Q: This site poses a mixed chemical problem. Basic side chains crowd a helix, acidic ones sit close by, and greasy patches and exposed loop backbone lie between them. A binder has to pair charges correctly and still bury some hydrophobic surface. The target is 5-oxoprolinase subunit A, possibly a single domain of it, and the binder is a nanobody, numbered sequentially along its chain.

Target sequence: MTRVDLNADMGESFGPWKMGDDDSLLKIITSANIACGFHAGDPDVMAKTMALAAENGVGIGAHPGFPDLQGFGRRNMKVPHDSLRNLVRYQLGAALGMARAVGTQVRHLKLHGALANMCSVDQDMARACYQGALDVDPDIIIMVLAVTKQEQAVRELGCKWVGEIFADRAYNDDGTLVDRALPGAVIHDPDLAGPRMLKMVRAGAIITESGKHLETSVDTICLHGDGPTAVQIARSVRACLEEGGVSVTAFER

Starting nanobody sequence: QVQLVESGGGLVQSGDSLRLSCTASGRTVGILSMGWYRQAPGKRRELVADIFLDGSTIYADSVKGRFTISRDNTKDTVYLQMNSLKPEDTAVYYCNAESWRLQASYWGKGTQVTVSS

This is the structural model for those sequences.
């Protein structure tokens, strides 16, 4: 039986500022990418989010990003590769320490924001970040943007990895995401998002706007938790996969 | 803006074959895929088969090896050849066409397929 994981970024609140609807998403997803305090989140938010994820049987991942709270880690930063390696070590270390303290474990790592985007086109940069993770936990599973330089980096490193696709973003023929400014770049309709994801999981491929199949490991689907229809889209994707005979289960170490 | 017309349904015996067809008309530019879903009484609608512009296909596990989807690009028509039919294949079969760029999904009115034992 074909299987797929569902993931969402969370733990992104800071102090009194609430971000997203983590409680509702935790009942739908199978993996949570929890902010590590550089781009979002704080120690209390991290501890609470990890505890809630564990309570719901959701796999926990570290979600490291640039040290850019004001920009939510979405602004490009030039950082030497040795410093990128340490930046990932530091954030993963914090996530591992917190997971131990609240009685759970970190299974995977997914890069955030501008760091992720820059690594998707720069294999050497991606390798430096992922080596940082492997330095701290050699068995950690790396969640990569499928068909990007991130995937090439983990294949080169020979580490454990899973390929991620997006429920709400259209793809160009080269595997990059369609520019948000272009028509059709963001899929808003829950009734379209589900069938679209089922077709990609069945195909074992990203299917681009032109219908081109980009074969890859389709292991996890990213669901966004912000916006008024986010939970509806998440529910629709999960229901459509299950109705289509796809087992929605967390990937395992 | 896109109309889908199915044909080929009917009543058949277990083990028989049927061929469904679906023709798209109207503004068909941007349609990425065409295919078939089915809904049996008391059950949810399920994907049966789909074919993309490049000719690639996907199938539900329950129909692999028995059903074949194909496309006549010159007529905007897709076909579903259903061999070795079983009573559990009894359902209303709906033609579907999708454009992900336009975020549009189009459905036919459905055609009944009934397989008696």

What do the two look like together, and how far can the answers be trusted?

A: The nanobody's three CDR loops and some framework residues cover target helix residues such as K199 and R202, the strand around G211 and H213, and loops near I187 and E209. The structures and effects discussed here are all computed by a model that scores the interface; no experiment has confirmed any of them. The best sequence so far is called the parent sequence, and each round starts from it.

Q: The first round combines D54Q and I58A in CDR2 with E98D in CDR3. What happens?

A: Predicted affinity decreases sharply, so the parent sequence stays. In the parent, I58 lies against the target's K199, R202 and A203, E98 forms a salt bridge with K199, and D54 only grazes G211, K212 and H213. The modelled complex is no longer settled, so the new contacts can't be read. A58 offers less hydrophobic surface, which may contribute, but the three substitutions are not separated.

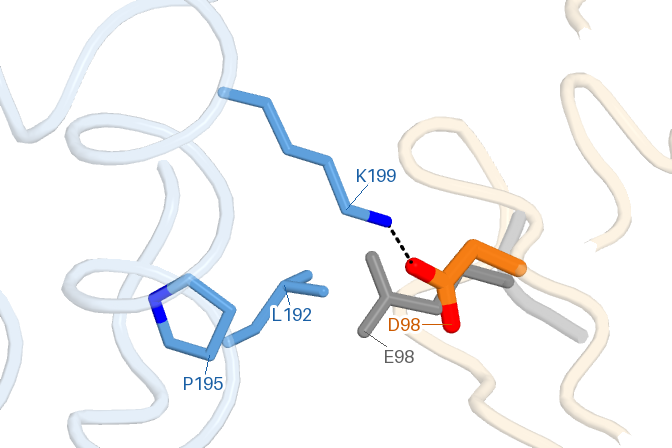
E98D on the binder, with the old side chain in gray, the new one in orange and target residues L192, P195 and K199 in blue. Here and below, any dashes link polar atoms that lie close in one sampled model; some don't hold up in repeat predictions, and the text doesn't count them.

Q: Next is L32T alone, in CDR1. Does a small polar residue suit that spot?

A: It is predicted to weaken binding, and L32 is kept. L32 rests on the target's G211. T32 instead hydrogen-bonds to the backbone of E209, yet elsewhere the binder's S56 loses its hydrogen bond to H213 and W100 loses its packing on L192 and M200. The new polar contact probably doesn't repay the lost hydrophobic ones.

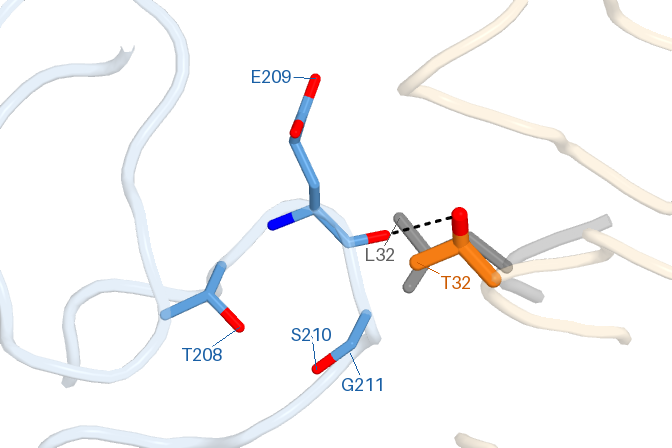
L32T on the binder, beside target residues T208, E209, S210 and G211.

Q: What about D50Y+W100Q, one substitution in CDR2 and one in CDR3?

A: Predicted binding is greatly reduced, and the parent sequence is unchanged. D50 forms a salt bridge with the target's K199, while W100 covers L192, R196, M200 and I207. The model finds no dependable arrangement for the double variant. Y50 has no negative charge for K199 and Q100 is less hydrophobic than tryptophan, so either could plausibly hurt; this round can't say which does.

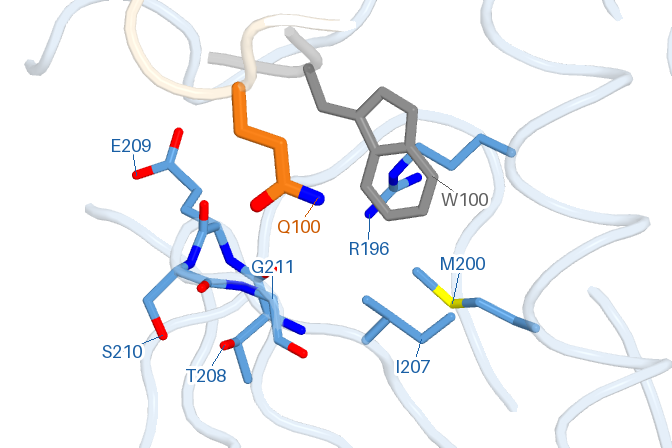
W100Q laid onto the parent's pose, with target residues R196, M200, I207, T208, E209, S210 and G211.

Q: The next round joins Y59I in CDR2 to R101Y and Q103N in CDR3. How does it fare?

A: Predicted affinity again decreases by a large margin, so none of the three is carried forward. Q103 hydrogen-bonds to the backbone of the target's V186 and H188 and lies against I187 and L192. R101 packs on E209, and Y59 makes only light contact with R202. The variant's placement is too uncertain to read. N103 is shorter and may not reach the loop as well, but the blame can't be divided.

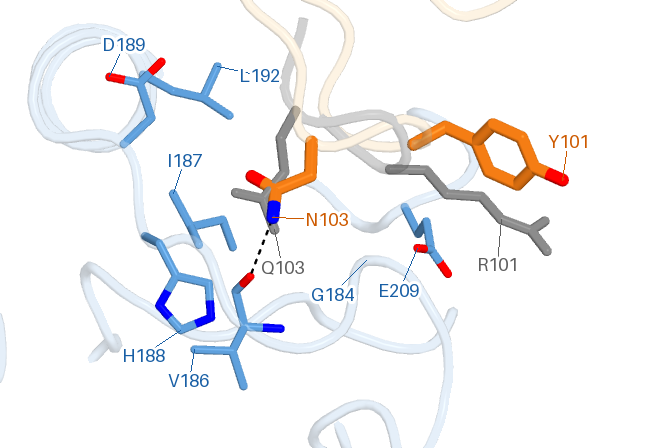
R101Y and Q103N on the binder, near target residues G184, V186, I187, H188, D189, L192 and E209.

Q: S56K, in CDR2, is tried by itself. What does a long basic chain do there?

A: It is predicted to strengthen binding greatly, and K56 joins the parent sequence. S56 both hydrogen-bonds to and packs on the target's H213. K56 keeps the packing but loses the hydrogen bond, so the listed contacts don't account for the size of the gain. One possible reason is that its positive charge suits the nearby acidic E215.

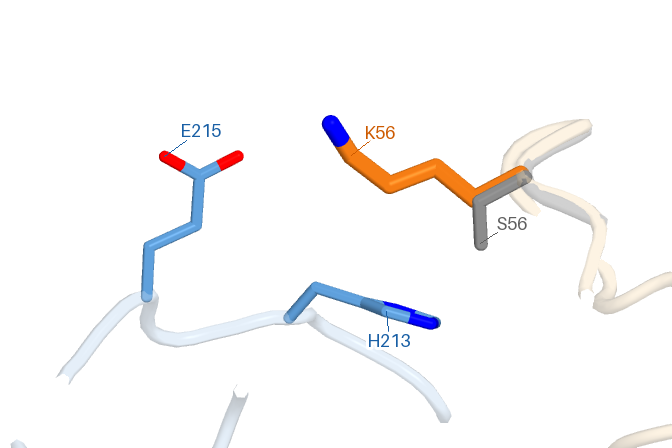
S56K on the binder, with target residues H213 and E215.

Q: With K56 in place, L53V in CDR2 is paired with E98H in CDR3. What is the result?

A: Predicted binding is much reduced, and both changes are dropped. L53 merely brushes the target's S210, whereas E98 has a salt bridge with K199. No reliable pose emerges for the variant. H98 lacks the acid that pairs with K199, which makes it the likelier culprit, though the pair was only tested together.

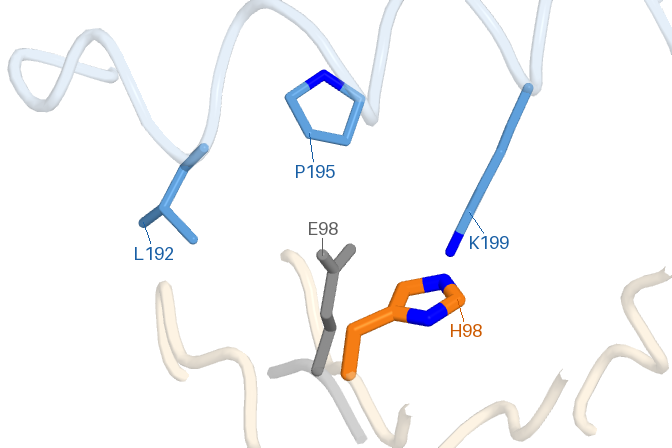
E98H on the binder, near target residues L192, P195 and K199.

Q: D54F puts a large aromatic ring at the tip of CDR2. How does that go?

A: It is predicted to weaken binding severely, so D54 remains. D54 has only loose contact with the target's G211, K212 and H213. F54 does gain packing on S210, but a bulky hydrophobic ring may fit poorly among small and polar neighbours. One new contact is no guarantee of a better interface.

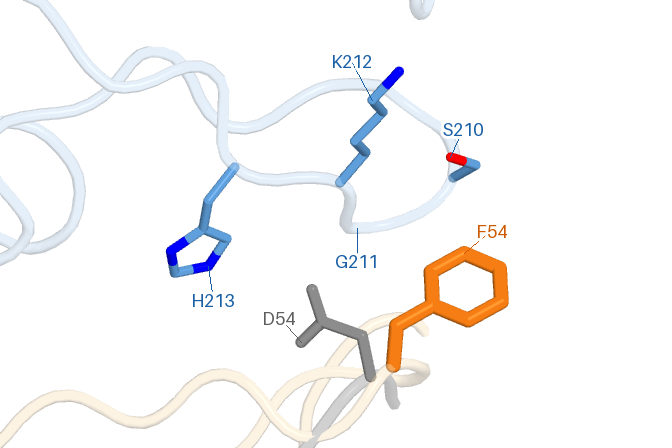
D54F on the binder, with target residues S210, G211, K212 and H213.

Q: L32T now returns, this time together with D54K. What does the pair do on the K56 parent?

A: Predicted affinity increases clearly, and T32 and K54 both enter the parent sequence. L32's packing on the target's G211 gives way to light contact by T32 with E209, S210 and G211, and K54 holds no steady contact. Elsewhere, F52 gains G211 but loses K199, L47 gains K199, I58 gains H213, and W100 loses L192. These shifts don't clearly explain the improvement. L32T alone was unfavorable before K56 was present, and D54K has not been tested alone, so neither gets the credit.

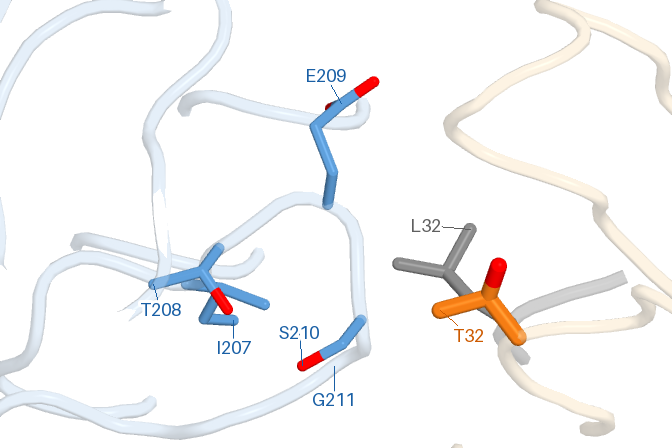
L32T on the binder, with target residues I207, T208, E209, S210 and G211.

Q: Three substitutions follow: S33V in CDR1, with L53G and I58D in CDR2. Do they help?

A: As a set, yes: predicted binding is improved, and all three are carried forward. V33 packs on the target's K199, which S33 only grazed. I58 lay against K199, R202, A203 and H213; D58 instead forms a salt bridge with R202, replacing the one from the binder's D61. G53, like L53, has only slight contact. T32 now hydrogen-bonds to the backbone of E209, and Y37 hydrogen-bonds to K199, while L47 loses its packing. An acid facing R202 is a sensible contributor, but the round doesn't isolate it.

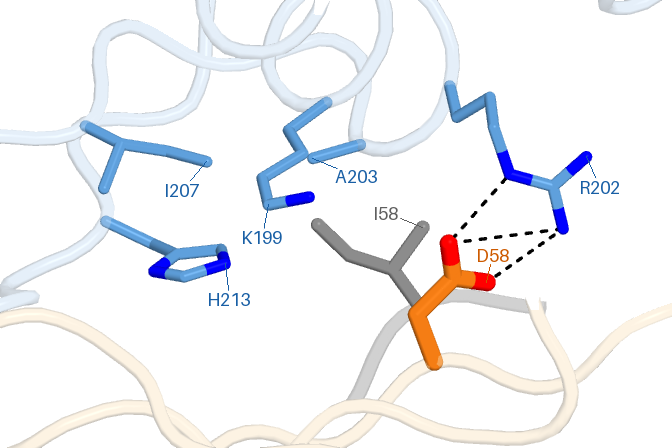
I58D on the binder, with target residues K199, R202, A203, I207 and H213.

Q: T32P revisits CDR1. Can proline stand in for threonine?

A: Predicted binding is essentially unchanged, so T32 is kept. P32 loses the hydrogen bond to the backbone of the target's E209 and makes only light contact with T208 to G211. R101 also loses its packing on E209, while E98 gains packing on L192 and Q103 gains a hydrogen bond to the backbone of D189. These gains and losses may roughly cancel.

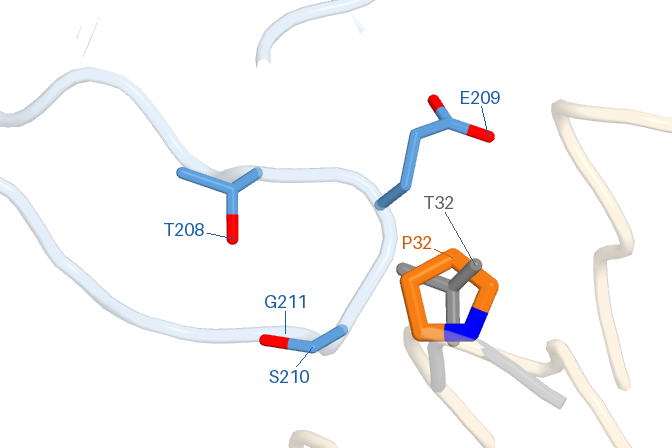
T32P on the binder, with target residues T208, E209, S210 and G211.

Q: D50Y is now tested without a partner. What does it show?

A: Predicted affinity decreases greatly, and D50 stays. The salt bridge from D50 to the target's K199 is replaced by packing from Y50. E98 picks up a salt bridge with K199, but T32 loses its contacts with E209 and Y37 its hydrogen bond to K199. The aromatic ring probably can't replace a negative charge here, even with another acid engaging the lysine.

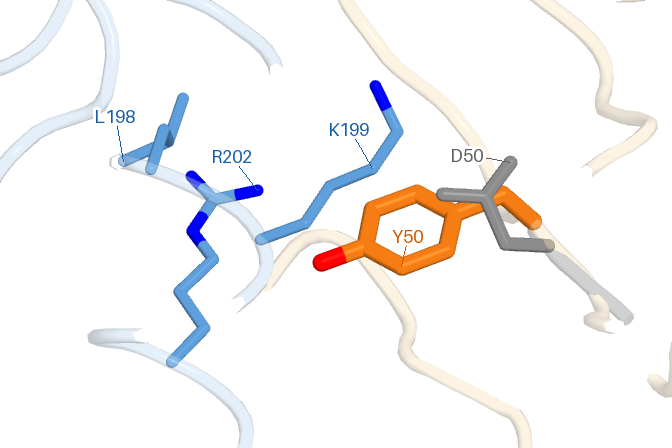
D50Y on the binder, with target residues L198, K199 and R202.

Q: What if the CDR2 phenylalanine becomes histidine, F52H?

A: It is predicted to weaken binding markedly, so F52 is retained. F52 packs on the target's K199, I207, G211 and H213, a broad hydrophobic contact. With H52 the model has no trustworthy pose. Histidine is still aromatic but more polar, which likely suits this buried role less well.

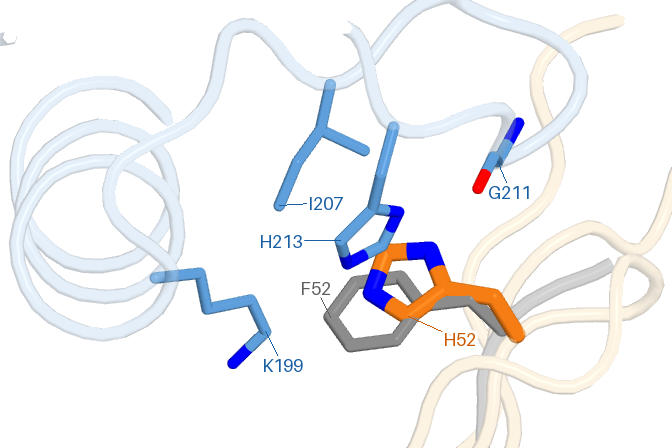
F52H laid onto the parent's pose, with target residues K199, I207, G211 and H213.

Q: R101E reverses a charge in CDR3. What follows?

A: Predicted binding drops heavily, and R101 is kept. R101 packs on the target's E209, but E101 has no steady contact and the whole modelled pose shifts. T32's contacts with E209 and Y37's hydrogen bond to K199 go too. Two acids facing each other would be expected to repel.

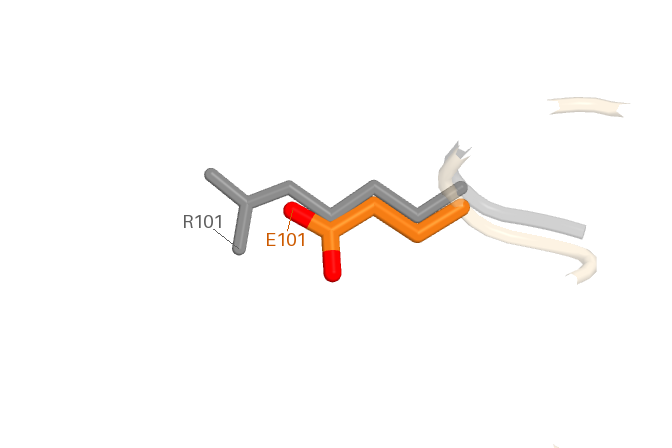
R101E, with the old binder laid onto the new pose and no target residue close enough to be drawn.

Q: V33I in CDR1 is combined with G53P and D58G in CDR2. What is the effect?

A: Predicted affinity falls steeply, so the parent sequence stands. I33 still packs on the target's K199, and P53 touches S210 and G211 as lightly as G53 did. G58, however, has no side chain to make D58's salt bridge with R202. R101 gains a salt bridge with E209, while Y37 and F52 lose contacts with K199. The missing acid is a reasonable suspect, but the three changes came together.

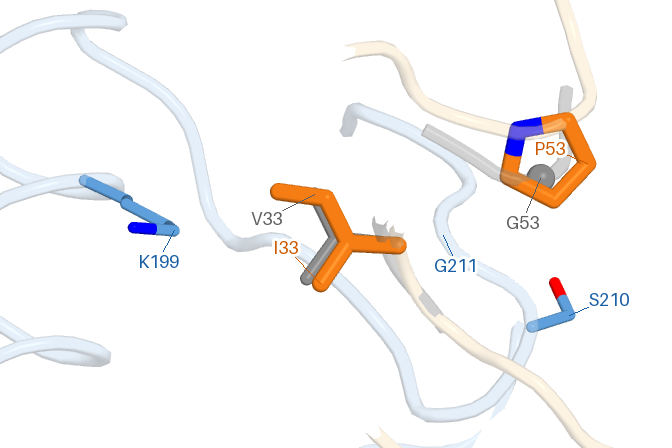
V33I and G53P on the binder, with target residues K199, S210 and G211.

Q: And D50E, which keeps the negative charge but lengthens the side chain?

A: It is predicted to weaken binding severely, and D50 remains. E50 makes no steady contact, so D50's salt bridge with the target's K199 is lost, along with Y37's hydrogen bond to K199 and W100's packing on M200. The longer side chain probably doesn't fit this position, so charge alone seems insufficient.

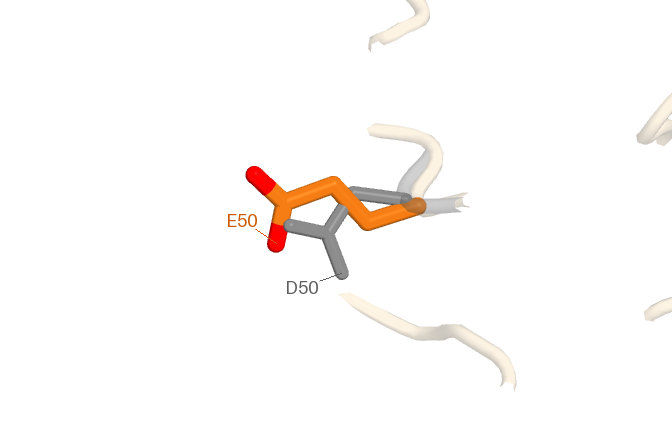
D50E, with the old binder laid onto the new pose and no target residue close enough to be drawn.

Q: Which sequence is best overall?

A: It is the parent sequence carrying L32T, S33V, L53G, D54K, S56K and I58D, with a large predicted improvement over the start. In its modelled complex, K56 also forms a salt bridge with the target's E215, and K54 packs on G211 and K212.

Final nanobody sequence: QVQLVESGGGLVQSGDSLRLSCTASGRTVGITVMGWYRQAPGKRRELVADIFGKGKTDYADSVKGRFTISRDNTKDTVYLQMNSLKPEDTAVYYCNAESWRLQASYWGKGTQVTVSS

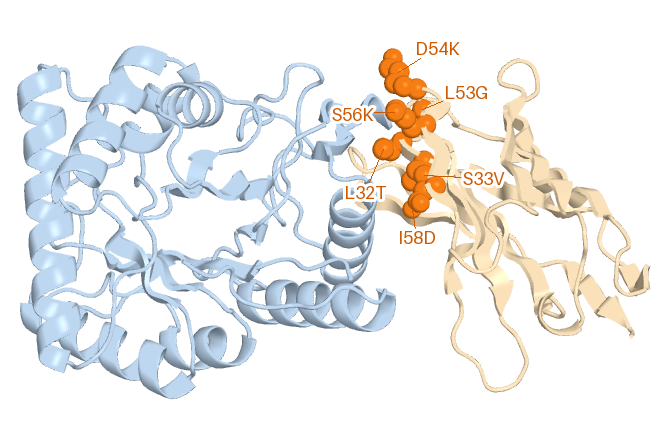
The whole final complex, with the target in pale blue, the binder in pale orange and the side chains that differ from the start as orange spheres.

Q: So what does this target want from a binder?

A: The predictions favor a short acid at position 50 for the target's K199: tyrosine and glutamate each fail there alone. They favor phenylalanine at 52 over the more polar histidine, and lysine at 56, the clearest single gain, near H213 and E215. At 101, arginine suits E209 and an acid does not.

Other lessons are less certain. Aspartate at 58 pairs with R202, but it arrived in a group, and alanine and glycine were tested only in groups. W100 and Q103 appear to supply hydrophobic cover and loop hydrogen bonds, and E98 an acid near K199, yet their replacements were never tested alone. At 32, threonine and proline score alike in the later parent, although leucine beat threonine in the original one, so context matters. At 54, phenylalanine is disfavored, while lysine is supported only alongside T32.

The things to avoid are losing the acid at 50, placing an acid against E209, and trusting a new contact without checking what the rest of the interface gives up.